# Helix by helix: a minibinder against a YbjN domain-containing protein

The target is a YbjN domain-containing protein from *Kaistella daneshvariae*.

Target sequence: MKTKFTILILFCLFANFFHGQTTVLQSGTTLAALEDYYKKAGYTILDKGDGYLELKQGQKDSFFLDSSSYFLVFSTNPLLKENISQSKIDALLGRINDGPVVKAIHVPEKRKLLVEYYFPVSKGYTLETLLEVSSFFQSFAFGVYDKDQEKILE

Starting minibinder sequence: SLQALYKKLLKTPMSNEGKLEEYFKEYLRLNGIDPDDLSDEDFANMFDFFKAFVRRLKRAAGVPDN

Folding the sequences together gives this model.
């Protein structure tokens, strides 16, 4: 009886140690390695190619993750409604770009915005922070749709 | 204008780095940055960043890299 309790207490202590660990990633961590981490975190890989992943978590909107020297770049391509005047598009861009965190540009060719967030990686980062930012980017935490006062996005 | 530059970038293959570098300098000037004020290291790093942006621009526009 005492030996079983001692073993159980030791397992609980070890579990607490492993539960508290963070995964530290270097700036050179490959997208292939990140793909594995995202899959383990419950993401679906919708697409991948040279220098990018497209990621989806459950019912949230998908996003792109692109690698670069100093940043992992989160982006999404919101679709504009048809027949929206340029003045309304420019007004929305102004509201987004006057705010912090994200930038947006108009891509007329497919009636899209390109909305980007730059996550700095030059000194390394944690998987926990990366996944937290991923969740916020998907769930309107960066406020792009809240700034769409004239309801010009699909 | 930046929109005019984006249209040029969409028509430029990613393999044509000479043309991309010309447009990168134009991009810098449109943002009030003289390309000649950048060190060689800063220029190279910012150009790599710019090329990555062009890939994202092409993806949003539905345009292939080539």
């Amino acid at each position: 009886m005492k030996t079983k309790f001692t073993i159980l207490i030791l397992f609980c202590l070890f579990a607490n140690f492993f539960h508290g660990q963070t995964t530290v990633l270097q700036s050179g961590t490959t997208l292939a390695a990140l793909e594995d981490y995202y899959k383990k975190a419950g993401y679906t890989i919708l697409d991948k190619g040279d220098g990018y992943l497209e990621l989806k978590q459950g019912q949230k909107d998908s996003f792109f993750l692109d690698s670069s020297s100093y940043f992992l770049v989160f982006s999404t391509n919101p679709l504009l409604k048809e027949n929206i005047s340029q003045s309304k598009i420019d007004a929305l861009l102004g509201r987004i770009n006057d705010g912090p965190v994200v930038k947006a540009i108009h891509v007329p060719e497919k009636r899209k915005l390109l909305v980007e967030y730059y996550f700095p990686v030059s000194k390394g980062y944690t998987l926990e922070t990366l996944l937290e930012v991923s969740s916020f980017f998907q769930s309107f935490a960066f406020g792009v749709y809240d700034k769409d006062q004239e309801k010009i996005l699909e | 204008s930046l929109q005019a530059l984006y249209k040029k970038l969409l028509k430029t293959p990613m393999s044509n780095e000479g043309k991309l570098e010309e447009y990168f300098k134009e991009y810098l000037r449109l943002n009030g940055i003289d390309p000649d004020d950048l060190s060689d290291e800063d220029f190279a790093n910012m150009f790599d960043f710019f090329k990555a942006f062009v890939r994202r621009l092409k993806r949003a526009a539905g345009v292939p890299d080539n």

The complexes below were generated by a model and their binding was predicted by scoring those models, so neither structures nor outcomes were measured.

## 1. Q3R, D48Q and R56D

The first design changed three binder residues. Q3, on helix 1, hydrogen-bonded to the backbone of the target's H106. D48, on helix 3, sat only lightly against the target's S69. R56, also on helix 3, lay over D66, V73 and E116 of the target, with a salt bridge to E116 and a hydrogen bond to Y118.

Against the target, the triple variant was predicted to perform far worse than the baseline, which stayed the starting design. The model could not place the variant reliably, so its new contacts can't be read. A likely contributor was R56D, which would put a negative charge near the target's acidic D66 and E116.

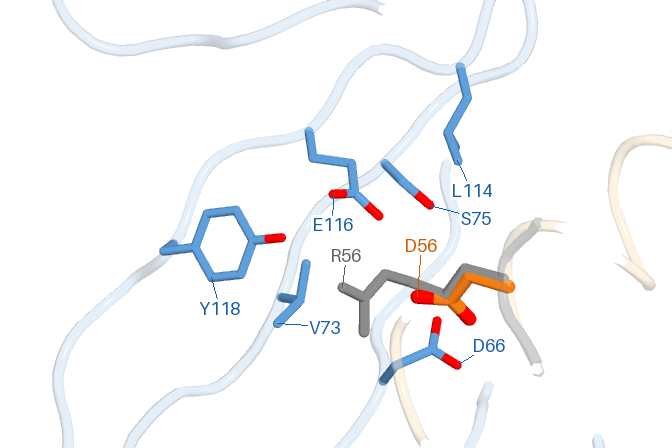
R56D, with the old side chain in gray, the new one in orange and the target's D66, V73, S75, L114, E116 and Y118 in blue; the variant is laid onto the earlier pose. In every panel, a dashed line is a polar contact in that particular model; the text goes by what most predictions agree on, which may be fewer bonds.

## 2. Y6S and L57K

Binder Y6, on helix 1, rested against the target's I105. L57, on helix 3, made slight contact with I105, V107 and L114.

I'd call Y6S with L57K a predicted loser for binding the target, and the baseline was kept. S6 no longer reached the target, while K57 stayed lightly placed near the same three residues. Serine is probably too small to replace the tyrosine, and a charged lysine suits a greasy patch poorly; the pair can't be separated.

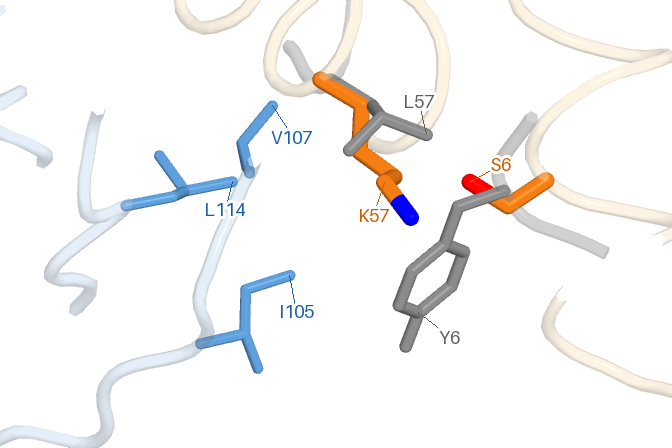
Y6S and L57K, with the target's I105, V107 and L114.

## 3. T12V and E17D

T12 sat in a loop of the binder and E17 on helix 2. Neither had steady contact with the target.

T12V with E17D was predicted to be binding-neutral, so the baseline did not change. V12 and D17 made no steady contact either. Small changes this far from the interface probably had little to disturb.

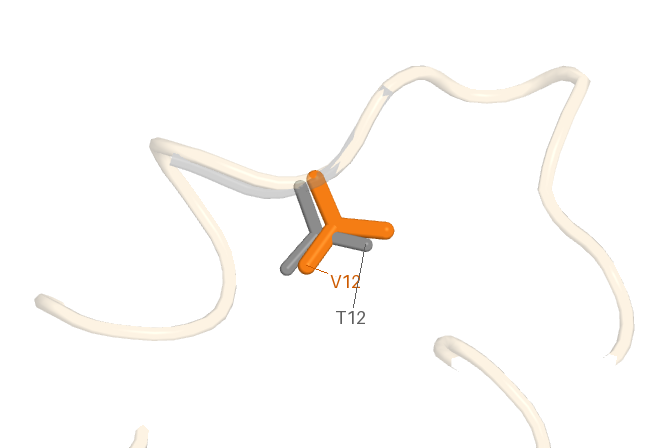
T12V, with no target residue close enough to be drawn.

## 4. F49T, R59T and A60S

All three residues were on helix 3. F49 lay against the target's F71 and Y118. R59 covered F64, formed a salt bridge with D66 and hydrogen-bonded to S75. A60 touched V107.

With F49T, R59T and A60S, the overall complex seemed much more loosely bound in the prediction, and the baseline stood. No trustworthy placement came out of the model, so the new contacts are unknown. One plausible cost was R59T, since threonine has no positive charge to pair with the target's D66.

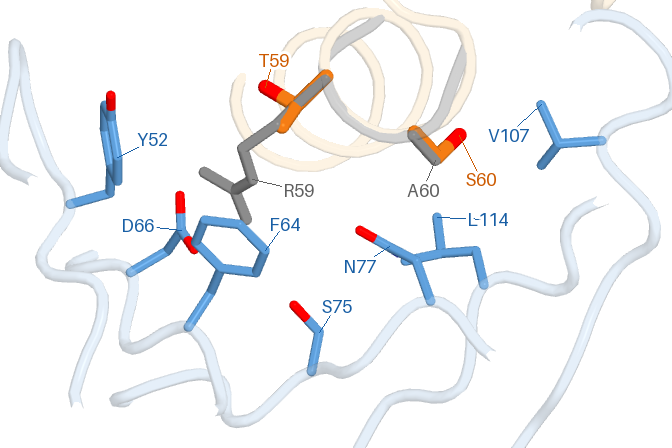
R59T and A60S near the target's Y52, F64, D66, S75, N77, V107 and L114, with the variant laid onto the earlier pose.

## 5. R56Q and L57F

R56 still had its salt bridge to the target's E116 and its hydrogen bond to Y118, and L57 its light contact with I105, V107 and L114.

Against the target, the R56Q/L57F variant was predicted to perform worse than the baseline, so neither substitution was carried forward. Q56 hydrogen-bonded to D66 and to the backbone of V73, and F57 pressed more fully on I105 and V107. Yet the salt bridge to E116 was gone, as was Q3's hydrogen bond to H106. Losing the charge pair may have outweighed the added contacts.

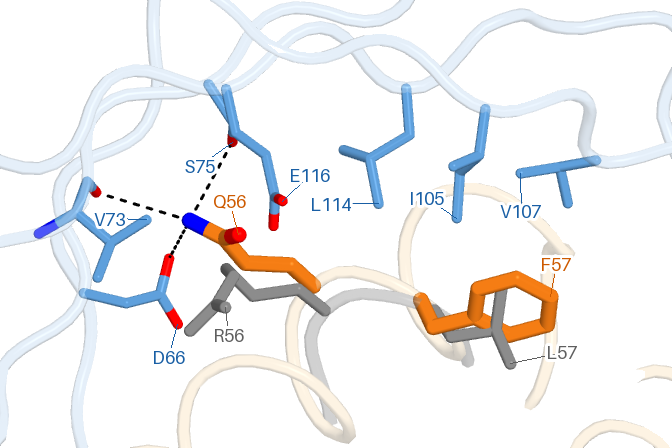
R56Q and L57F, with the target's D66, V73, S75, I105, V107, L114 and E116.

## 6. Q3S and N45M

Q3 hydrogen-bonded to the backbone of the target's H106. N45, on helix 3, both touched the target's Y70 and hydrogen-bonded to it.

I'd call Q3S with N45M a loser for binding the target, as predicted, and the baseline remained. S3 had no steady contact. M45 still lay on Y70, but without the hydrogen bond. Methionine's side chain is a poor hydrogen-bonder, which may explain part of the loss, though Q3S could have contributed too.

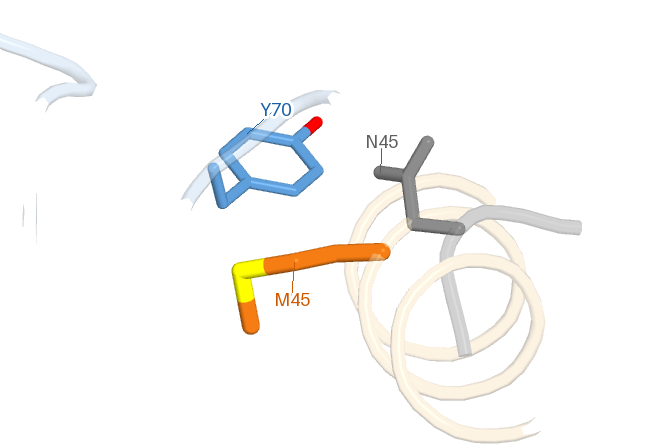
N45M beside the target's Y70.

## 7. Q3R and R56L

This design revisited Q3, with its hydrogen bond to the H106 backbone, and R56, with its salt bridge to the target's E116 and hydrogen bond to Y118.

Q3R with R56L was predicted to be binding-neutral, and the baseline was retained. R3 reached the target's P108 and formed a salt bridge with E109. L56 rested on D66, V73, S75 and L114, without the old polar bonds. The new charge pair at position 3 may have offset the one lost at position 56.

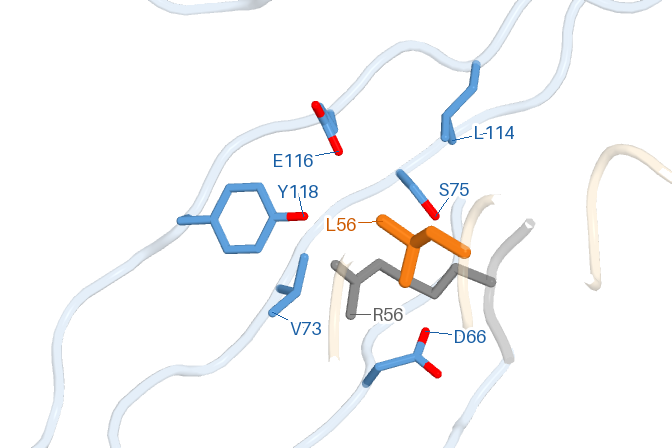
R56L, with the target's D66, V73, S75, L114, E116 and Y118.

## 8. N45M, R55H and R59W

N45 hydrogen-bonded to the target's Y70. R55, on helix 3, had no steady contact. R59 lay on F64, with a salt bridge to D66 and a hydrogen bond to S75.

With N45M, R55H and R59W, the overall complex seemed far more loosely bound by prediction, and the baseline was unchanged. The variant's pose was too uncertain to show what the new residues touched. Tryptophan's lack of charge would remove the pairing with D66, a likely part of the problem.

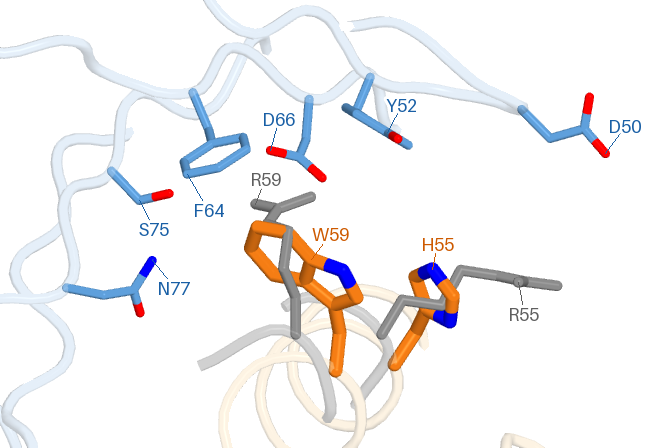
R55H and R59W near the target's D50, Y52, F64, D66, S75 and N77.

## 9. Y6I and A61P

Y6 rested against the target's I105. A61, near the end of helix 3, only grazed V107, E109 and K110.

Against the target, the Y6I/A61P variant was predicted to perform better than the baseline, and it became the new one. The binder shifted. I6 touched I105, V107 and E109 only lightly, whereas P61 lay against L79 and K112, and N45 gained a hydrogen bond to S69. Proline's larger side chain may have helped at position 61, but the two substitutions were never separated here.

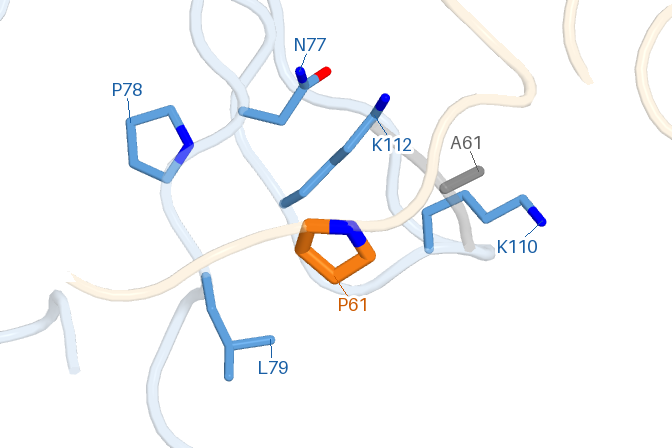
A61P, with the target's N77, P78, L79, K110 and K112; the old binder is laid onto the new pose.

## 10. F53T and P61S

From the new baseline, F53 on helix 3 lay against the target's I105, and P61 against L79 and K112.

I'd call F53T with P61S a heavy loser for binding the target, on the prediction, so the baseline kept F53 and P61. T53 lost steady contact, and S61 made only slight contact with V107 and K110. The binder moved, and K7 gained a salt bridge with E109, but that evidently did not compensate. Threonine is much smaller than phenylalanine and has no ring to cover I105, a probable cost.

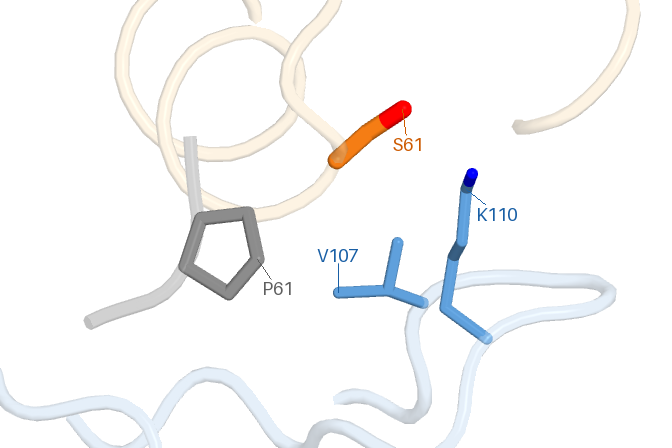
P61S near the target's V107 and K110, with the old binder laid onto the new pose.

## 11. Q3T, N45M and K58W

Q3 held the backbone of the target's H106. N45 now hydrogen-bonded to both S69 and Y70. K58, on helix 3, used its own backbone to hydrogen-bond to K110.

Q3T, N45M and K58W together were a predicted loss for binding, and the baseline was left alone. T3 only grazed P108, M45 touched Y70 without either hydrogen bond, and W58 kept the backbone bond to K110. The missing polar contacts at positions 3 and 45 are the likeliest reason.

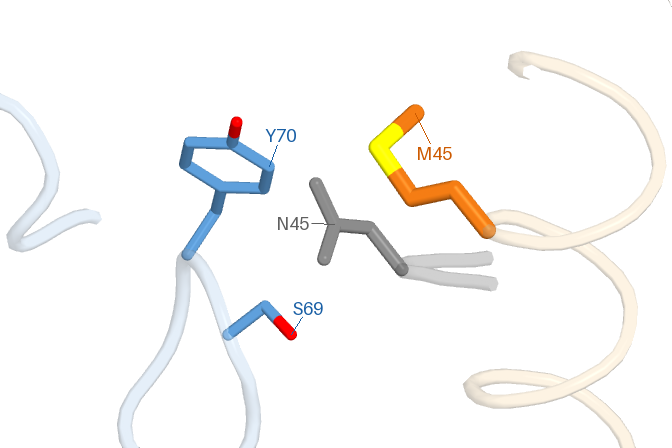
N45M, with the target's S69 and Y70.

## 12. P61S and P64S

P61 lay against the target's L79 and K112. P64, in the loop after helix 3, touched Y145.

With P61S and P64S, the overall complex seemed more loosely bound in the prediction, and both prolines stayed in the baseline. S61 rested on K110, S64 had no steady contact, and the binder shifted enough for N45 to lose S69. Serine is smaller and more polar than proline, so weaker coverage is a reasonable inference, shared between the two positions.

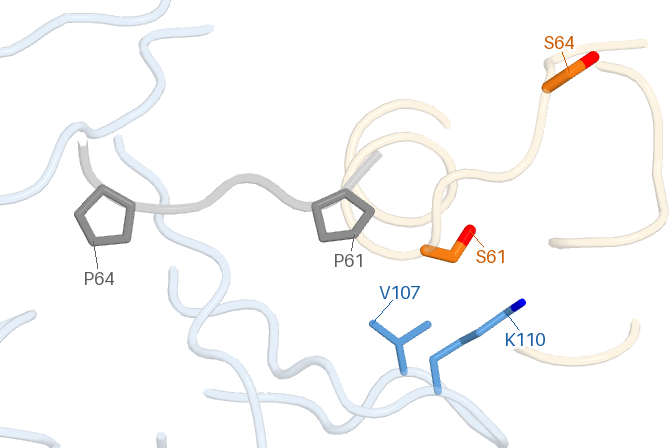
P61S and P64S, with the target's V107 and K110 and the old binder laid onto the new pose.

## 13. F49D and R56Q

F49 lay over the target's S68, F71 and Y118. R56 had a salt bridge with E116 and a hydrogen bond to Y118.

Against the target, the F49D/R56Q variant was predicted to perform better than the baseline, and both substitutions were carried forward. D49 hydrogen-bonded to S68 and to the backbone of S69 and Y70. Q56 kept contact with V73 and L114 but lost the salt bridge. Aspartate could answer the polar groups around S68 in a way phenylalanine could not, which may have outweighed the loss at position 56.

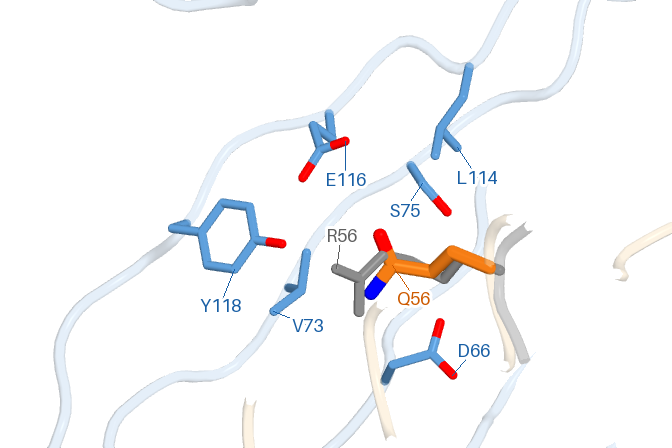
R56Q, with the target's D66, V73, S75, L114, E116 and Y118.

## 14. L57D and G62V

The backbone of L57 hydrogen-bonded to the target's K112. G62, in the loop after helix 3, made backbone-to-backbone hydrogen bonds with N77 and L79.

I'd call L57D with G62V a severe loser for binding the target, again as a prediction, and the baseline held. The model settled on no dependable pose, so the contacts give no direct explanation. A charged aspartate near the target's greasy L114 is one likely difficulty.

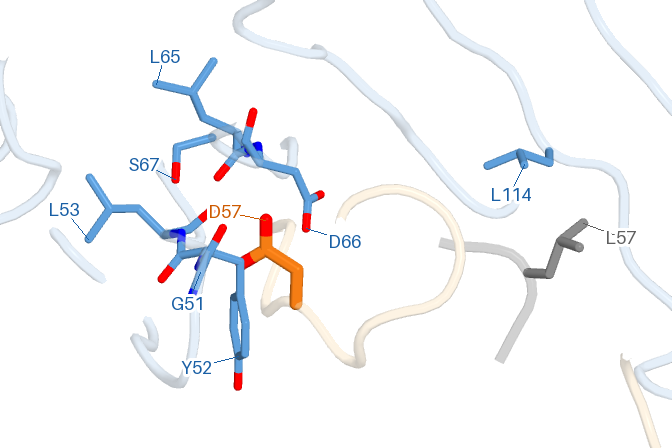
L57D near the target's G51, Y52, L53, L65, D66, S67 and L114, with the variant laid onto the earlier pose.

## 15. I6L, D49Y and Q56E

I6 made light contact with the target's I105, V107 and E109. D49 hydrogen-bonded to S68 and to the backbone of S69 and Y70. Q56 touched V73 and L114.

I6L, D49Y and Q56E together were a large predicted loss for binding, so the baseline did not move. L6 still made only light contact. Y49 lay on F71 and Y118 and hydrogen-bonded to Y118, but D49's polar contacts were gone. E56 sat close to the target's D66 and E116, where like charges probably repelled.

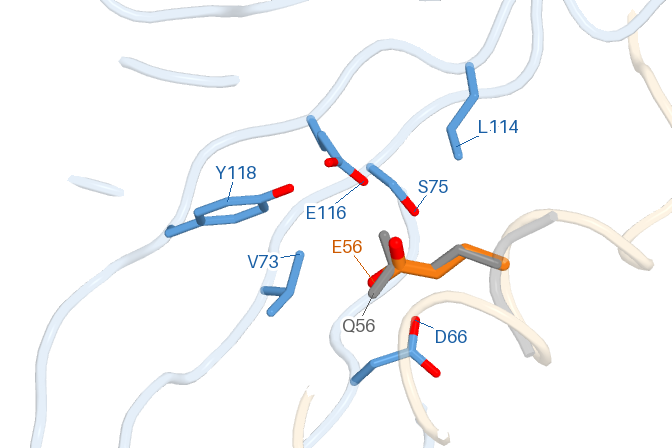
Q56E, with the target's D66, V73, S75, L114, E116 and Y118.

## 16. L57F and P61A

L57 hydrogen-bonded through its backbone to the target's K112, and P61 lay against L79 and K112.

With L57F and P61A, the overall complex seemed much more loosely bound, by prediction, and neither substitution was kept. F57 gained contact with I105 and V107, and A61 rested on E109, but the binder shifted and Q3 lost both H106 and P108. The bulkier ring at position 57 may have forced that movement; the contacts alone don't settle it.

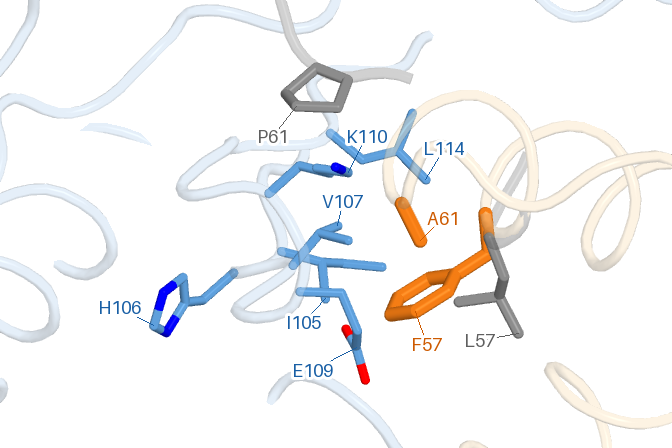
L57F and P61A, with the target's I105, H106, V107, E109, K110 and L114 and the old binder laid onto the new pose.

## 17. D40P, Q56R and P61A

D40, on helix 3, had no steady contact with the target. Q56 touched V73 and L114, and P61 lay against L79 and K112.

Against the target, the D40P/Q56R/P61A variant was predicted to perform better than the baseline, and all three substitutions were adopted. P40 still touched nothing, and A61 rested on K110. R56 regained the salt bridge with E116 and the hydrogen bond to Y118. That restored charge pairing is the most visible reason, though D40P and P61A may also have mattered.

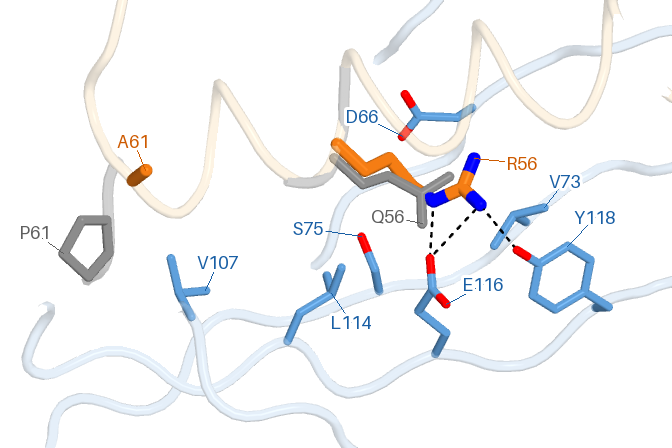
Q56R and P61A, with the target's D66, V73, S75, V107, L114, E116 and Y118.

## 18. F53L, L57Q and R59E

All three sat on helix 3. F53 lay against the target's I105 and E116, and L57 against L114. R59 covered Y52 and F64 and formed a salt bridge with D66.

I'd call F53L, L57Q and R59E together a heavy predicted loser for binding the target, and the baseline was preserved. The variant had no reliable pose to inspect. R59E would replace an attraction to D66 with a repulsion, a plausible major cost.

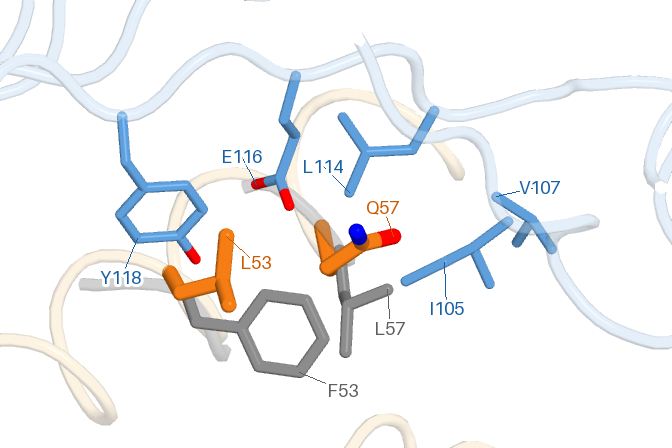
F53L and L57Q near the target's I105, V107, L114, E116 and Y118, with the variant laid onto the earlier pose.

## 19. I6A, E41M and D49M

I6 rested on the target's P108. E41, on helix 3, only brushed Y70. D49 hydrogen-bonded to S68 and to the backbone of S69 and Y70.

I6A, E41M and D49M together were a large predicted loss for binding, so the baseline again stayed put. A6 touched I105 only slightly, M41 had no steady contact, and M49 lay on S69 and F71 without D49's hydrogen bonds. Methionine could not readily replace those polar contacts, a likely reason for much of the loss.

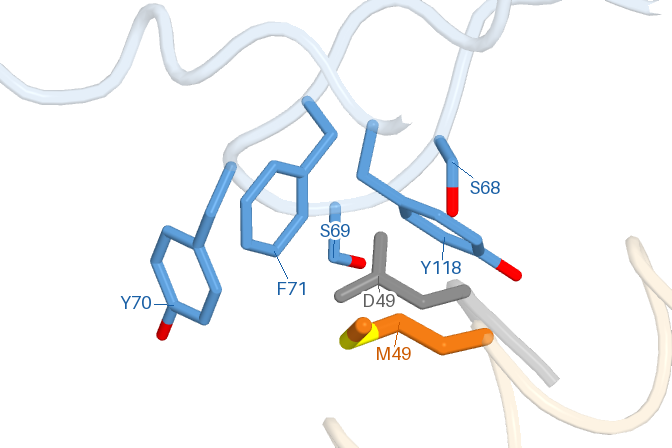
D49M, with the target's S68, S69, Y70, F71 and Y118.

## The final design

The best design was the one from trial 17. It differs from the start by Y6I, D40P and F49D, with R56 and A61 back to their original identities, and it was predicted to bind far better than the start.

Final minibinder sequence: SLQALIKKLLKTPMSNEGKLEEYFKEYLRLNGIDPDDLSPEDFANMFDDFKAFVRRLKRAAGVPDN

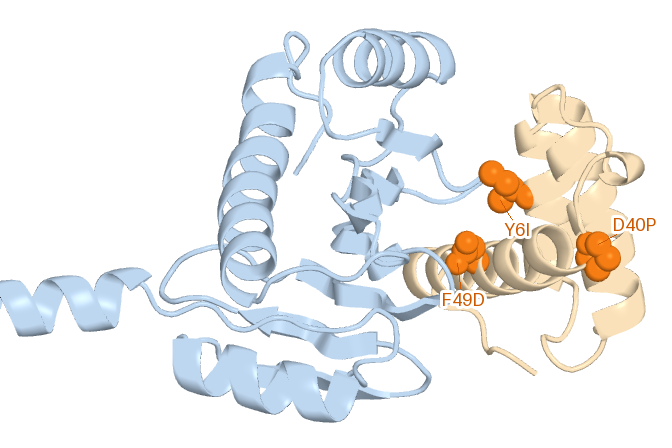
The whole final complex, with the target in pale blue, the binder in pale orange and the side chains that differ from the start as orange spheres.

## What this target wants from a binder

The predictions favor a helix 3 that carries most of the interface, supported by helix 1 along the target's I105 to E109 stretch.

Around the target's S68, S69 and Y70, they favor small polar side chains: aspartate at 49 and asparagine at 45. Threonine, tyrosine and methionine at 49, and methionine at 45, appeared only in losing combinations.

Beside the target's acidic D66 and E116, they favor arginine at 56 and 59. Acidic residues at either position came with large losses. Position 56 has some leeway, since leucine appeared in a neutral design and glutamine in an improved one; every replacement tried at 59 accompanied a large loss.

Near I105 and L114, phenylalanine at 53 and leucine at 57 are the safest choices. Smaller, polar or charged replacements fared poorly, and so did the bulkier phenylalanine at 57, always alongside other changes.

On helix 1, isoleucine at 6 came in with an improvement, while serine, leucine and alanine there accompanied losses. Glutamine at 3 is favored over serine or threonine, and arginine may be tolerated.

Other positions teach less. Both proline and alanine at 61 appeared in improved designs, so neither is clearly required. Proline at 40 touches nothing, and its contribution remains unresolved.